Mutating a minibinder against UPF0201 protein TCELL_0077

The starting design was a 78-residue minibinder that lay against UPF0201 protein TCELL_0077, from Desulfurococcaceae, mainly through its first helix and the loop that follows. All structures here were generated by a model, and every effect on binding was predicted from them rather than measured.

Target sequence: MPRVTVEAEVRPTESVEKVKRAVQNFFAGDLLVLEVREGWFIVRGVSDSIESLRALRDRARAEGIEPALRSYLVKNRRGNTTSLMLHKQAAYVGRISLIDTPKESPLGPITITIEGDDLDQSIDYLTSS

Starting binder: SNLKITEEVIETQEIVAALFIADIKGGVKNPFKYAPVDEKVFAILLEEVVDKLSIEDVNTLASGLENKKILEVLKRRR

Folding the sequences together gives this model.
Amino acid sequence: MPRVTVEAEVRPTESVEKVKRAVQNFFAGDLLVLEVREGWFIVRGVSDSIESLRALRDRARAEGIEPALRSYLVKNRRGNTTSLMLHKQAAYVGRISLIDTPKESPLGPITITIEGDDLDQSIDYLTSS
Amino acid sequence: SNLKITEEVIETQEIVAALFIADIKGGVKNPFKYAPVDEKVFAILLEEVVDKLSIEDVNTLASGLENKKILEVLKRRR
């Protein structure tokens, strides 16, 4: 079974509820909010089902970016783990914008990590038409 | 928790202000619509950075934002 982990920072000018909404546009699961230091939080979720990312799959299909998403996930593969970073502002409005470095999202990205023995099946799920 | 005005808080506000200035110059209407930014917190923190903004940047923000508290802060600078 895959492990899906999602994480995003909530910087001082940001709203915890709005950042949670940005994450929930693509991740179905319970979210914990952890204060890292005064005024600075992390939103984190964990799921044991790739179906927690159904909305990501559906949006990738709607935008026609399945090949690009597959290439991105294969490129980022390390053993039984892969990851993607989403531009947080794009995610807030329900759009996929895959980024290569955290700085491309000015107040930090949404990071999704997928781990498991069956990683190819998880990648196939997310990038199927 | 209480928001303390730290260097990191000021830096974050400067980043958001710069993003909104760029958005407005590019024709974006209501940049708060496209970012998970707390409008109330932005208004409060703007008081801390407004004196560091150029008059051009102040005018840009005032032309593109509608929040009364924000506009009051920008007017006091000018």

Near the binder's N-terminus, K4 rested on target E38. Along the first helix, E8 formed a salt bridge with target R37 and leaned on target W40, V9 met target P12, T12 and Q13 met target T13, V16 met target L107, and L19 met target P106.

In the binder's loop, Y34 lay against target V93 and A35 against target Q89. P36 sat among target K18, V19 and Y92, while the backbones of P36, V37 and D38 hydrogen-bonded to target S15, K18 and T13, respectively. All mutations below were in the binder, and each candidate was built on and compared with the reference, meaning the best design up to that point.

The first candidate, L19D, scored about level with the starting design, which remained the reference. The leucine had rested on target P106, whereas the shorter, charged aspartate only grazed it. That hydrophobic contact apparently contributed little in this setting.

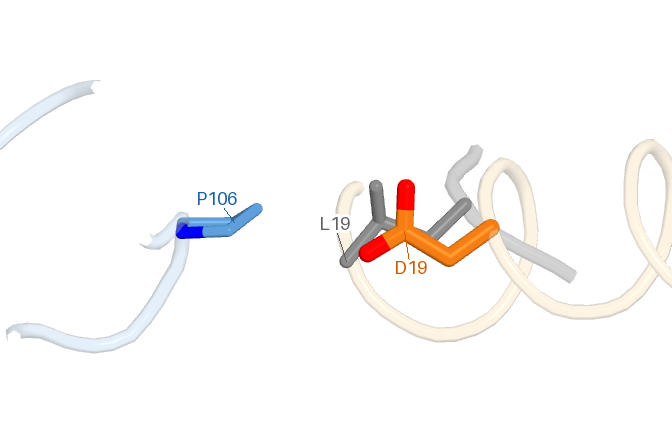
L19D beside target P106, with the old side chain gray, the new one orange and target residues blue. In every panel, a dashed line is a polar contact in that particular model; the discussion ignores those that don't recur across predictions.

With I15K, computed binding went down. The isoleucine had only brushed target P106 and L107, but the lysine brought a positive charge close to target R11, making repulsion a likely cause. Elsewhere, binder E8 lost its packing against target W40, and binder P36 against target Y92.

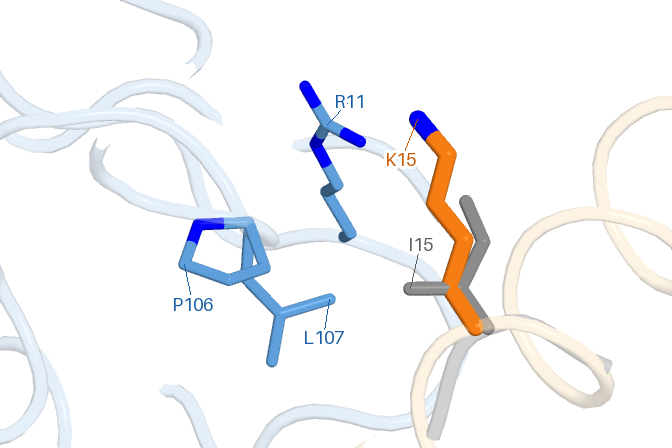
I15K with target R11, P106 and L107.

L3A ranked lower than the reference. This leucine in the N-terminal loop had lightly touched target P12 and E38, and alanine kept only the faint E38 contact. Neighbouring binder K4 also stopped resting on E38, so the leucine may have helped position this end of the chain.

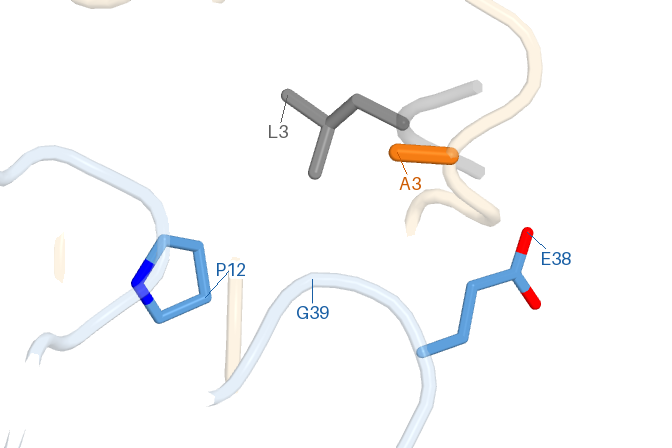
L3A with target P12, E38 and G39.

The pair E8V and A35Y scored below the reference. Valine stayed against target W40 but could not keep the salt bridge to target R37, while tyrosine lay on target Q89 as alanine had. A new salt bridge from binder K4 to target E38 and a backbone hydrogen bond from binder Y34 to target Q89 did not compensate. The lost charge pair may explain the drop, though neither mutation was tested alone.

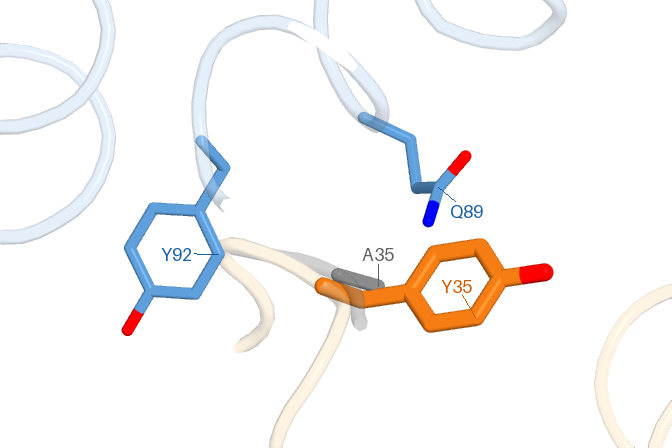
A35Y beside target Q89 and Y92.

Q13N together with P36K sent computed binding sharply down. Before, the glutamine had touched target T13 and the proline had nestled among target K18, V19 and Y92. The candidate could not be placed reliably, so its contacts were unknown. A lysine would plausibly be unwelcome beside target K18, but that is only an inference.

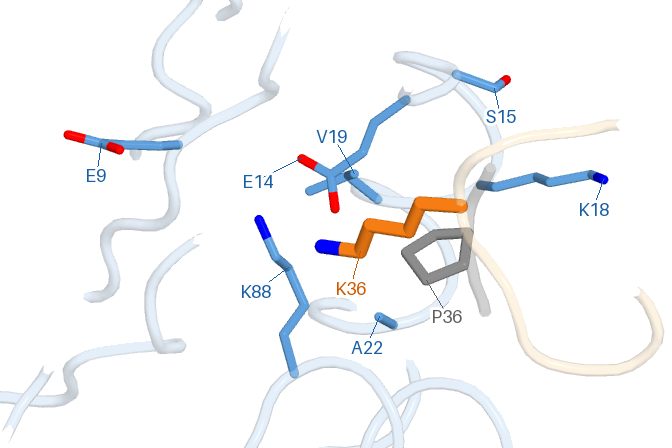
P36K laid onto the earlier design's pose, near target E14, S15, K18, V19 and K88.

A candidate carrying N2E and P36L ranked far lower than the reference, and yielded no dependable binding arrangement. Binder N2 had hardly reached target E38, which made the well-surrounded proline the stronger suspect. Leucine is also hydrophobic, but it lacks the ring that restrains the backbone.

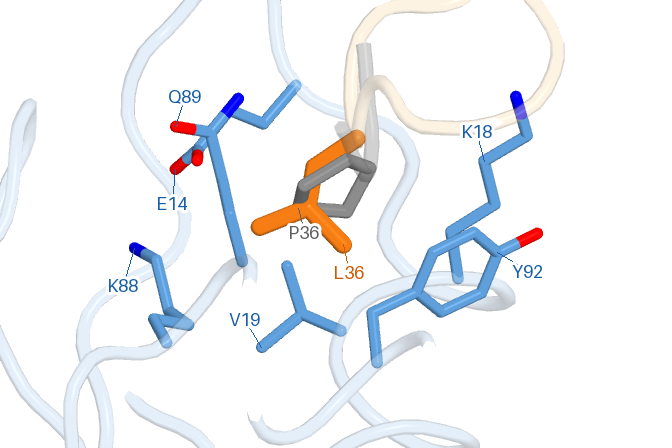
P36L among target K18, V19, Q89 and Y92.

P36G on its own scored far below the reference, with no trustworthy placement on the target. Changing the proline was therefore enough to cause a large predicted loss. Glycine offers no side chain to target K18, V19 and Y92, and its flexibility probably loosened the backbone that had bonded to target S15.

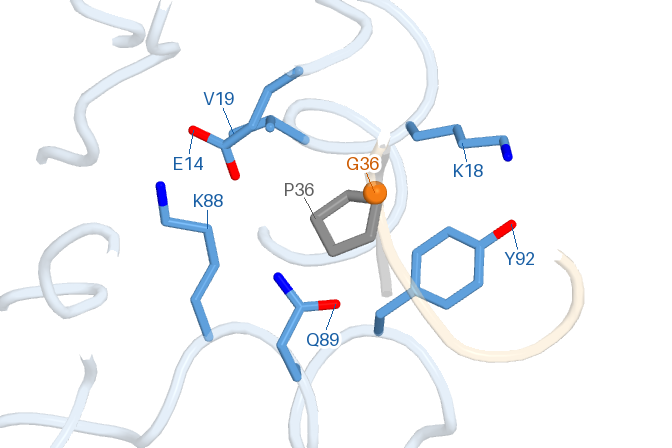
P36G with target K18, V19, K88 and Y92.

When T12V was combined with D38E, computed binding went down steeply. Binder T12 had lain against target T13, while binder D38 had bonded backbone to backbone with that same residue and rested on target S15. Valine removed a hydroxyl and glutamate lengthened the acidic side chain, but the resulting complex was too uncertain to show which mattered.

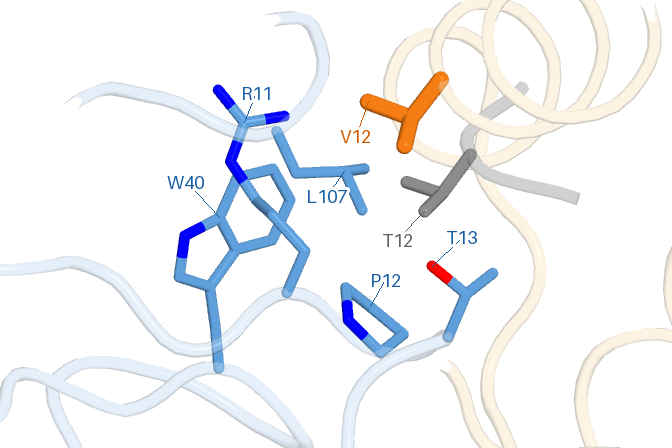
T12V with target R11, P12, T13, W40 and L107.

L19F with F32W scored above the reference, and both were carried forward. On the helix, the larger phenylalanine kept target P106 and also reached target Q89. In the loop, F32 had made no consistent contact, whereas W32 formed a backbone hydrogen bond to target K18, perhaps because the bigger ring shifted the loop. Binder I15 also settled onto target L107. Either mutation, or both, could have supplied the gain.

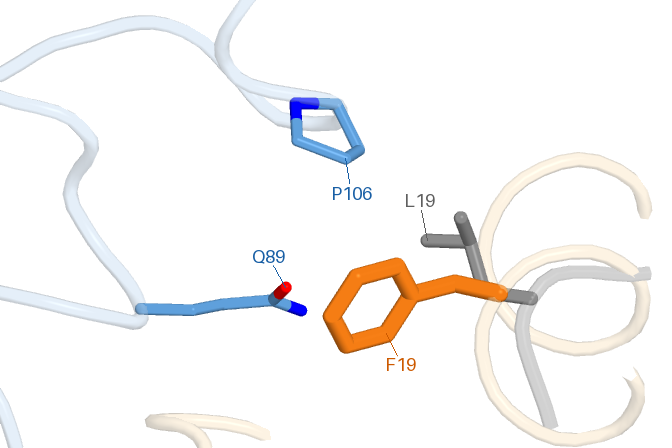
L19F beside target Q89 and P106.

Against this new reference, V16I plus A35G ranked far lower. Isoleucine kept target L107 and added target T13, while glycine kept a backbone bond to target K18 but gave up target Q89. Binder P36 traded target Y92 for target E14, and binder T12 came off target P12. A more flexible loop beside the proline could account for this, as could extra bulk on the helix.

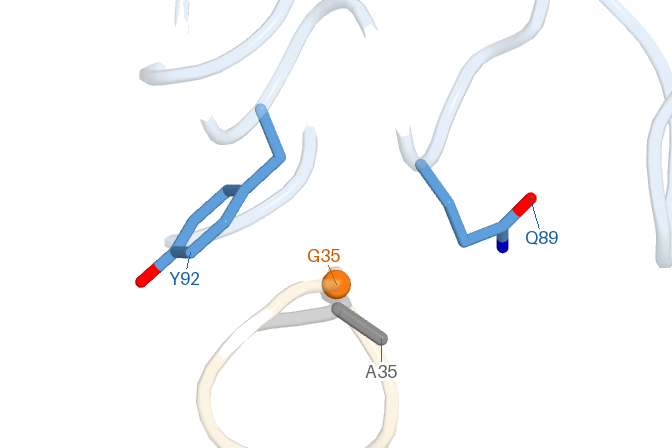
A35G beside target Q89 and Y92.

Computed binding went far down with K33W and P36Y. Binder K33 had only skimmed target Y92, whereas the proline in this reference was enclosed by target K18, V19, K88, Q89 and Y92. No reliable arrangement emerged for the candidate. Given the result for P36G, losing the proline was the likelier cause.

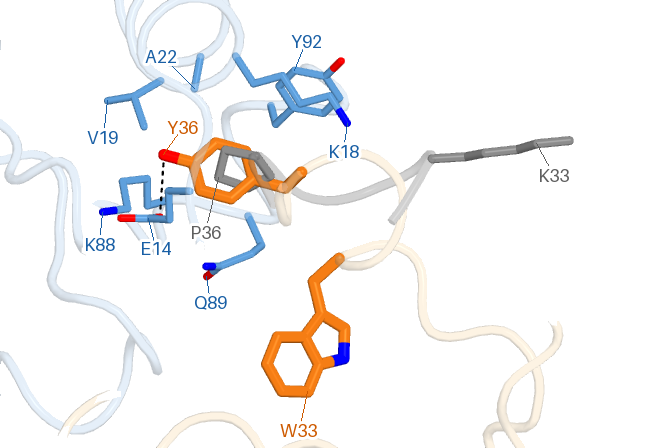
P36Y and K33W with target K18, V19, K88, Q89 and Y92.

The combination of F19Y and D38S scored far below the reference, and its position on the target was unresolved. Tyrosine added a hydroxyl to a ring that had touched target Q89 and P106, and serine replaced the aspartate beside target T13 and S15. Since the D38E candidate had fared similarly, the aspartate may help shape the loop, though neither substitution was isolated.

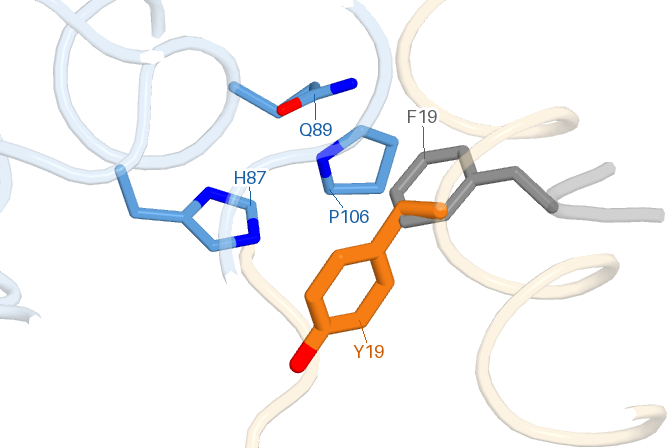
F19Y with target H87, Q89 and P106.

T12V paired with F19H ranked lower. Valine retained target P12 and T13 and added target W40, but histidine held only target P106, losing Q89. Binder I15 also slipped off target L107, and binder P36 off target Q89. The added hydrophobic contact at position 12 seemingly could not offset these losses.

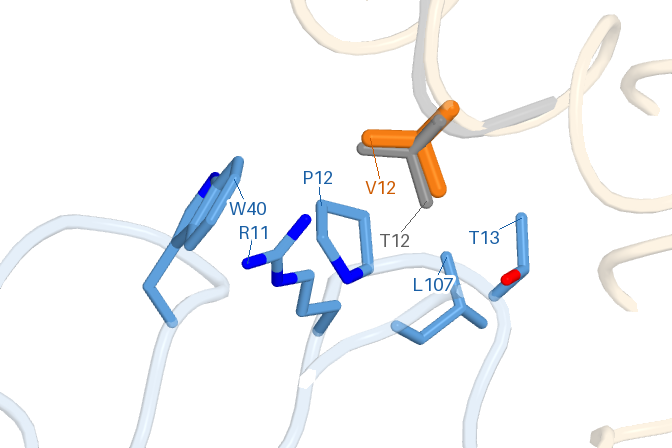
T12V among target R11, P12, T13, W40 and L107.

With T12E alone, computed binding went up, and this candidate became the reference. Threonine had simply rested against target P12 and T13. Glutamate lay along target R11, T13 and L107, formed a salt bridge with R11, and hydrogen-bonded to both the backbone and side chain of T13. A carboxylate suits a spot where a positive charge sits beside hydrogen-bond donors. Those bonds appeared to outweigh the packing lost from binder I15 and V16 to target L107, and from binder F19 to target Q89.

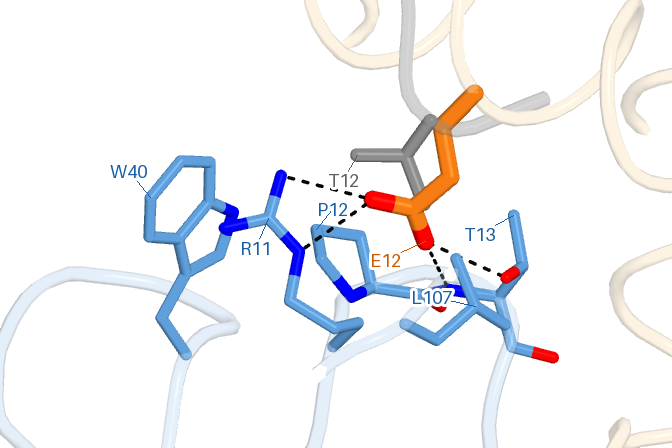
T12E with target R11, P12, T13, W40 and L107.

L3K and V41E together scored far below that reference. Both positions went from glancing contact to real packing, the lysine on target P12 and the glutamate, from the second helix, on target T13. However, binder E12 lost its packing against target R11 and T13. A second acid near T13 may have disturbed E12, although the lysine could also have contributed.

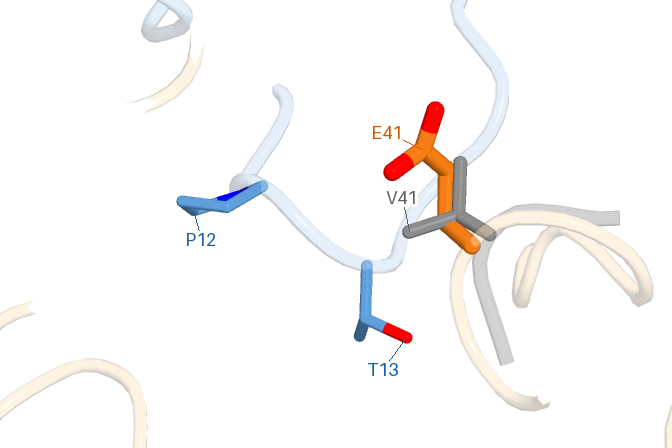
V41E beside target P12 and T13.

Introducing E12V with F19V brought computed binding down. Valine at binder position 12 touched target T13 and W40 but gave up the salt bridge to target R11 and the hydrogen bonds to T13. The other valine still met target P106, and binder V16 regained target L107. Loss of the glutamate's polar bonds was the simplest reading.

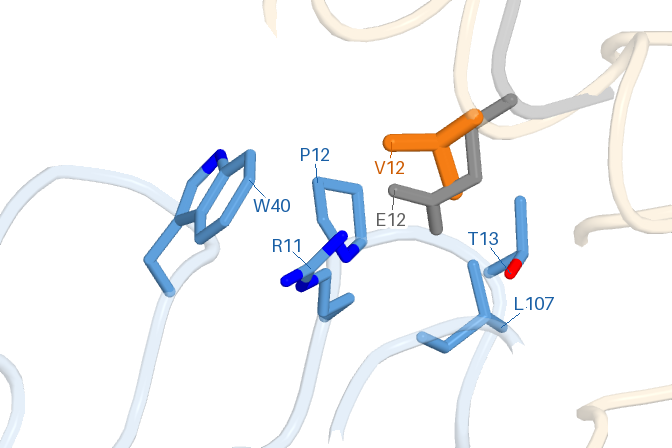
E12V with target R11, P12, T13, W40 and L107.

Q13M with F19L ranked higher and became the reference, returning position 19 to its original leucine. Methionine only grazed target T13, as glutamine had in the previous reference, and leucine sat on target P106 as phenylalanine had. Farther away, binder K4 gained a salt bridge with target E38. The contacts at the mutated sites did not explain the improvement.

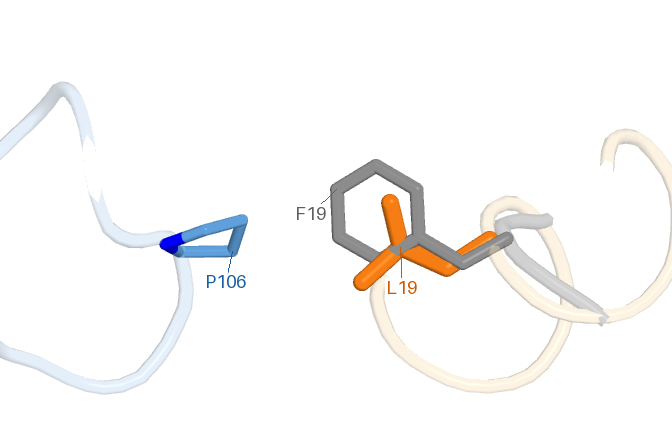
F19L beside target P106.

The candidate with L19V and Y34H scored below the reference. Valine preserved the contact with target P106. Tyrosine had lain on target V93 and made a backbone hydrogen bond to target Q89, but histidine only brushed target Q89, Y92 and V93. The smaller, more polar ring probably covered this patch less well, though the valine may have shared responsibility.

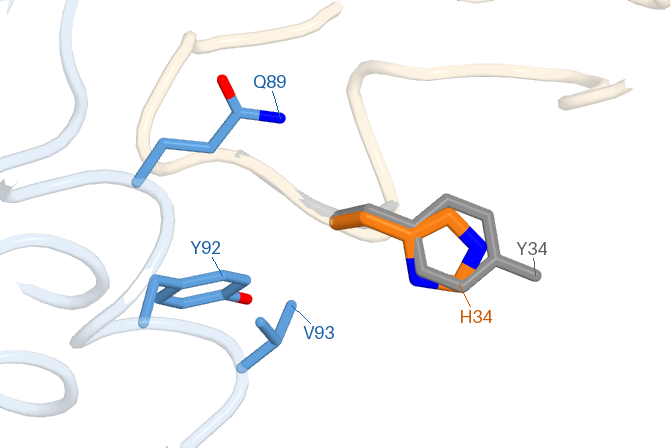
Y34H with target Q89, Y92 and V93.

E12D combined with P36F ranked far lower. The shorter aspartate kept the salt bridge to target R11 and the contact with target L107, but lost the hydrogen bonds to target T13. Phenylalanine kept the proline's contacts and added target E14, K88 and Q89. Around it, however, binder Y34 and V37 lost their backbone bonds to target Q89 and K18, and binder D38 came off target S15. The big ring seemingly gained contacts at the expense of the surrounding loop.

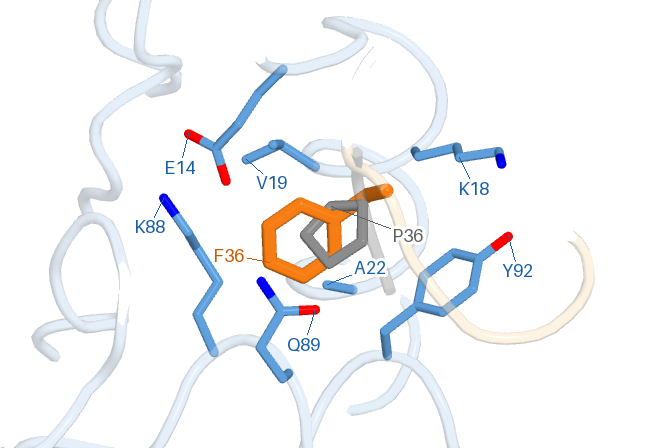
P36F among target E14, K18, V19, K88, Q89 and Y92.

The best design overall was the one produced by Q13M and F19L, which differed from the start by T12E, Q13M and F32W. It ranked far higher than the starting design, and its interface was predicted with confidence.

Final binder: SNLKITEEVIEEMEIVAALFIADIKGGVKNPWKYAPVDEKVFAILLEEVVDKLSIEDVNTLASGLENKKILEVLKRRR

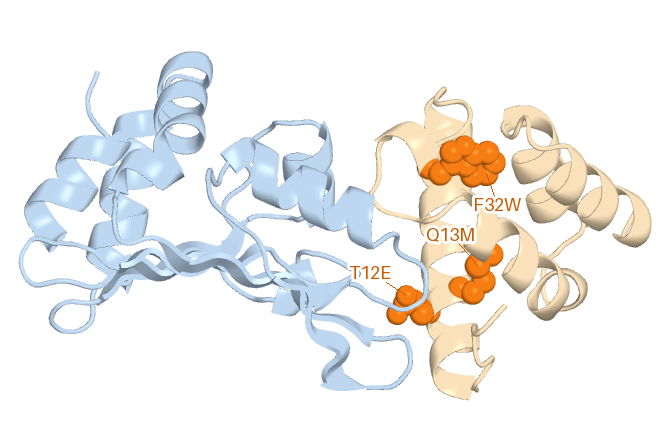
The final complex, with the target pale blue, the binder pale orange and side chains that differ from the start as orange spheres.

On the binder's first helix, the predictions favored glutamate at position 12, long enough to pair with target R11 while hydrogen-bonding to target T13. This was the only gain traced to a single mutation. Hydrophobic V9, V16 and L19 flanked it, against target P12, T13 and P106, although position 19 tolerated aspartate in the starting design. M13 was favored only as part of a pair, and near the N-terminus K4 supplied a positive partner for target E38.

In the loop, the predictions favored proline at binder position 36, seated among target K18, V19 and Y92, since every candidate that replaced it ranked far lower. Around it they preferred tryptophan at 32, tyrosine at 34, alanine at 35 and aspartate at 38, each on evidence from paired mutations. Together with V37, this stretch made backbone hydrogen bonds to target T13, S15, K18 and Q89, so its shape probably mattered more than added bulk. The changes to avoid, by these predictions, were glycine at binder position 35 or 36, a positive charge at 15 beside target R11, trimming L3 to alanine and, more tentatively, losing the acid at 8 or adding one at 41.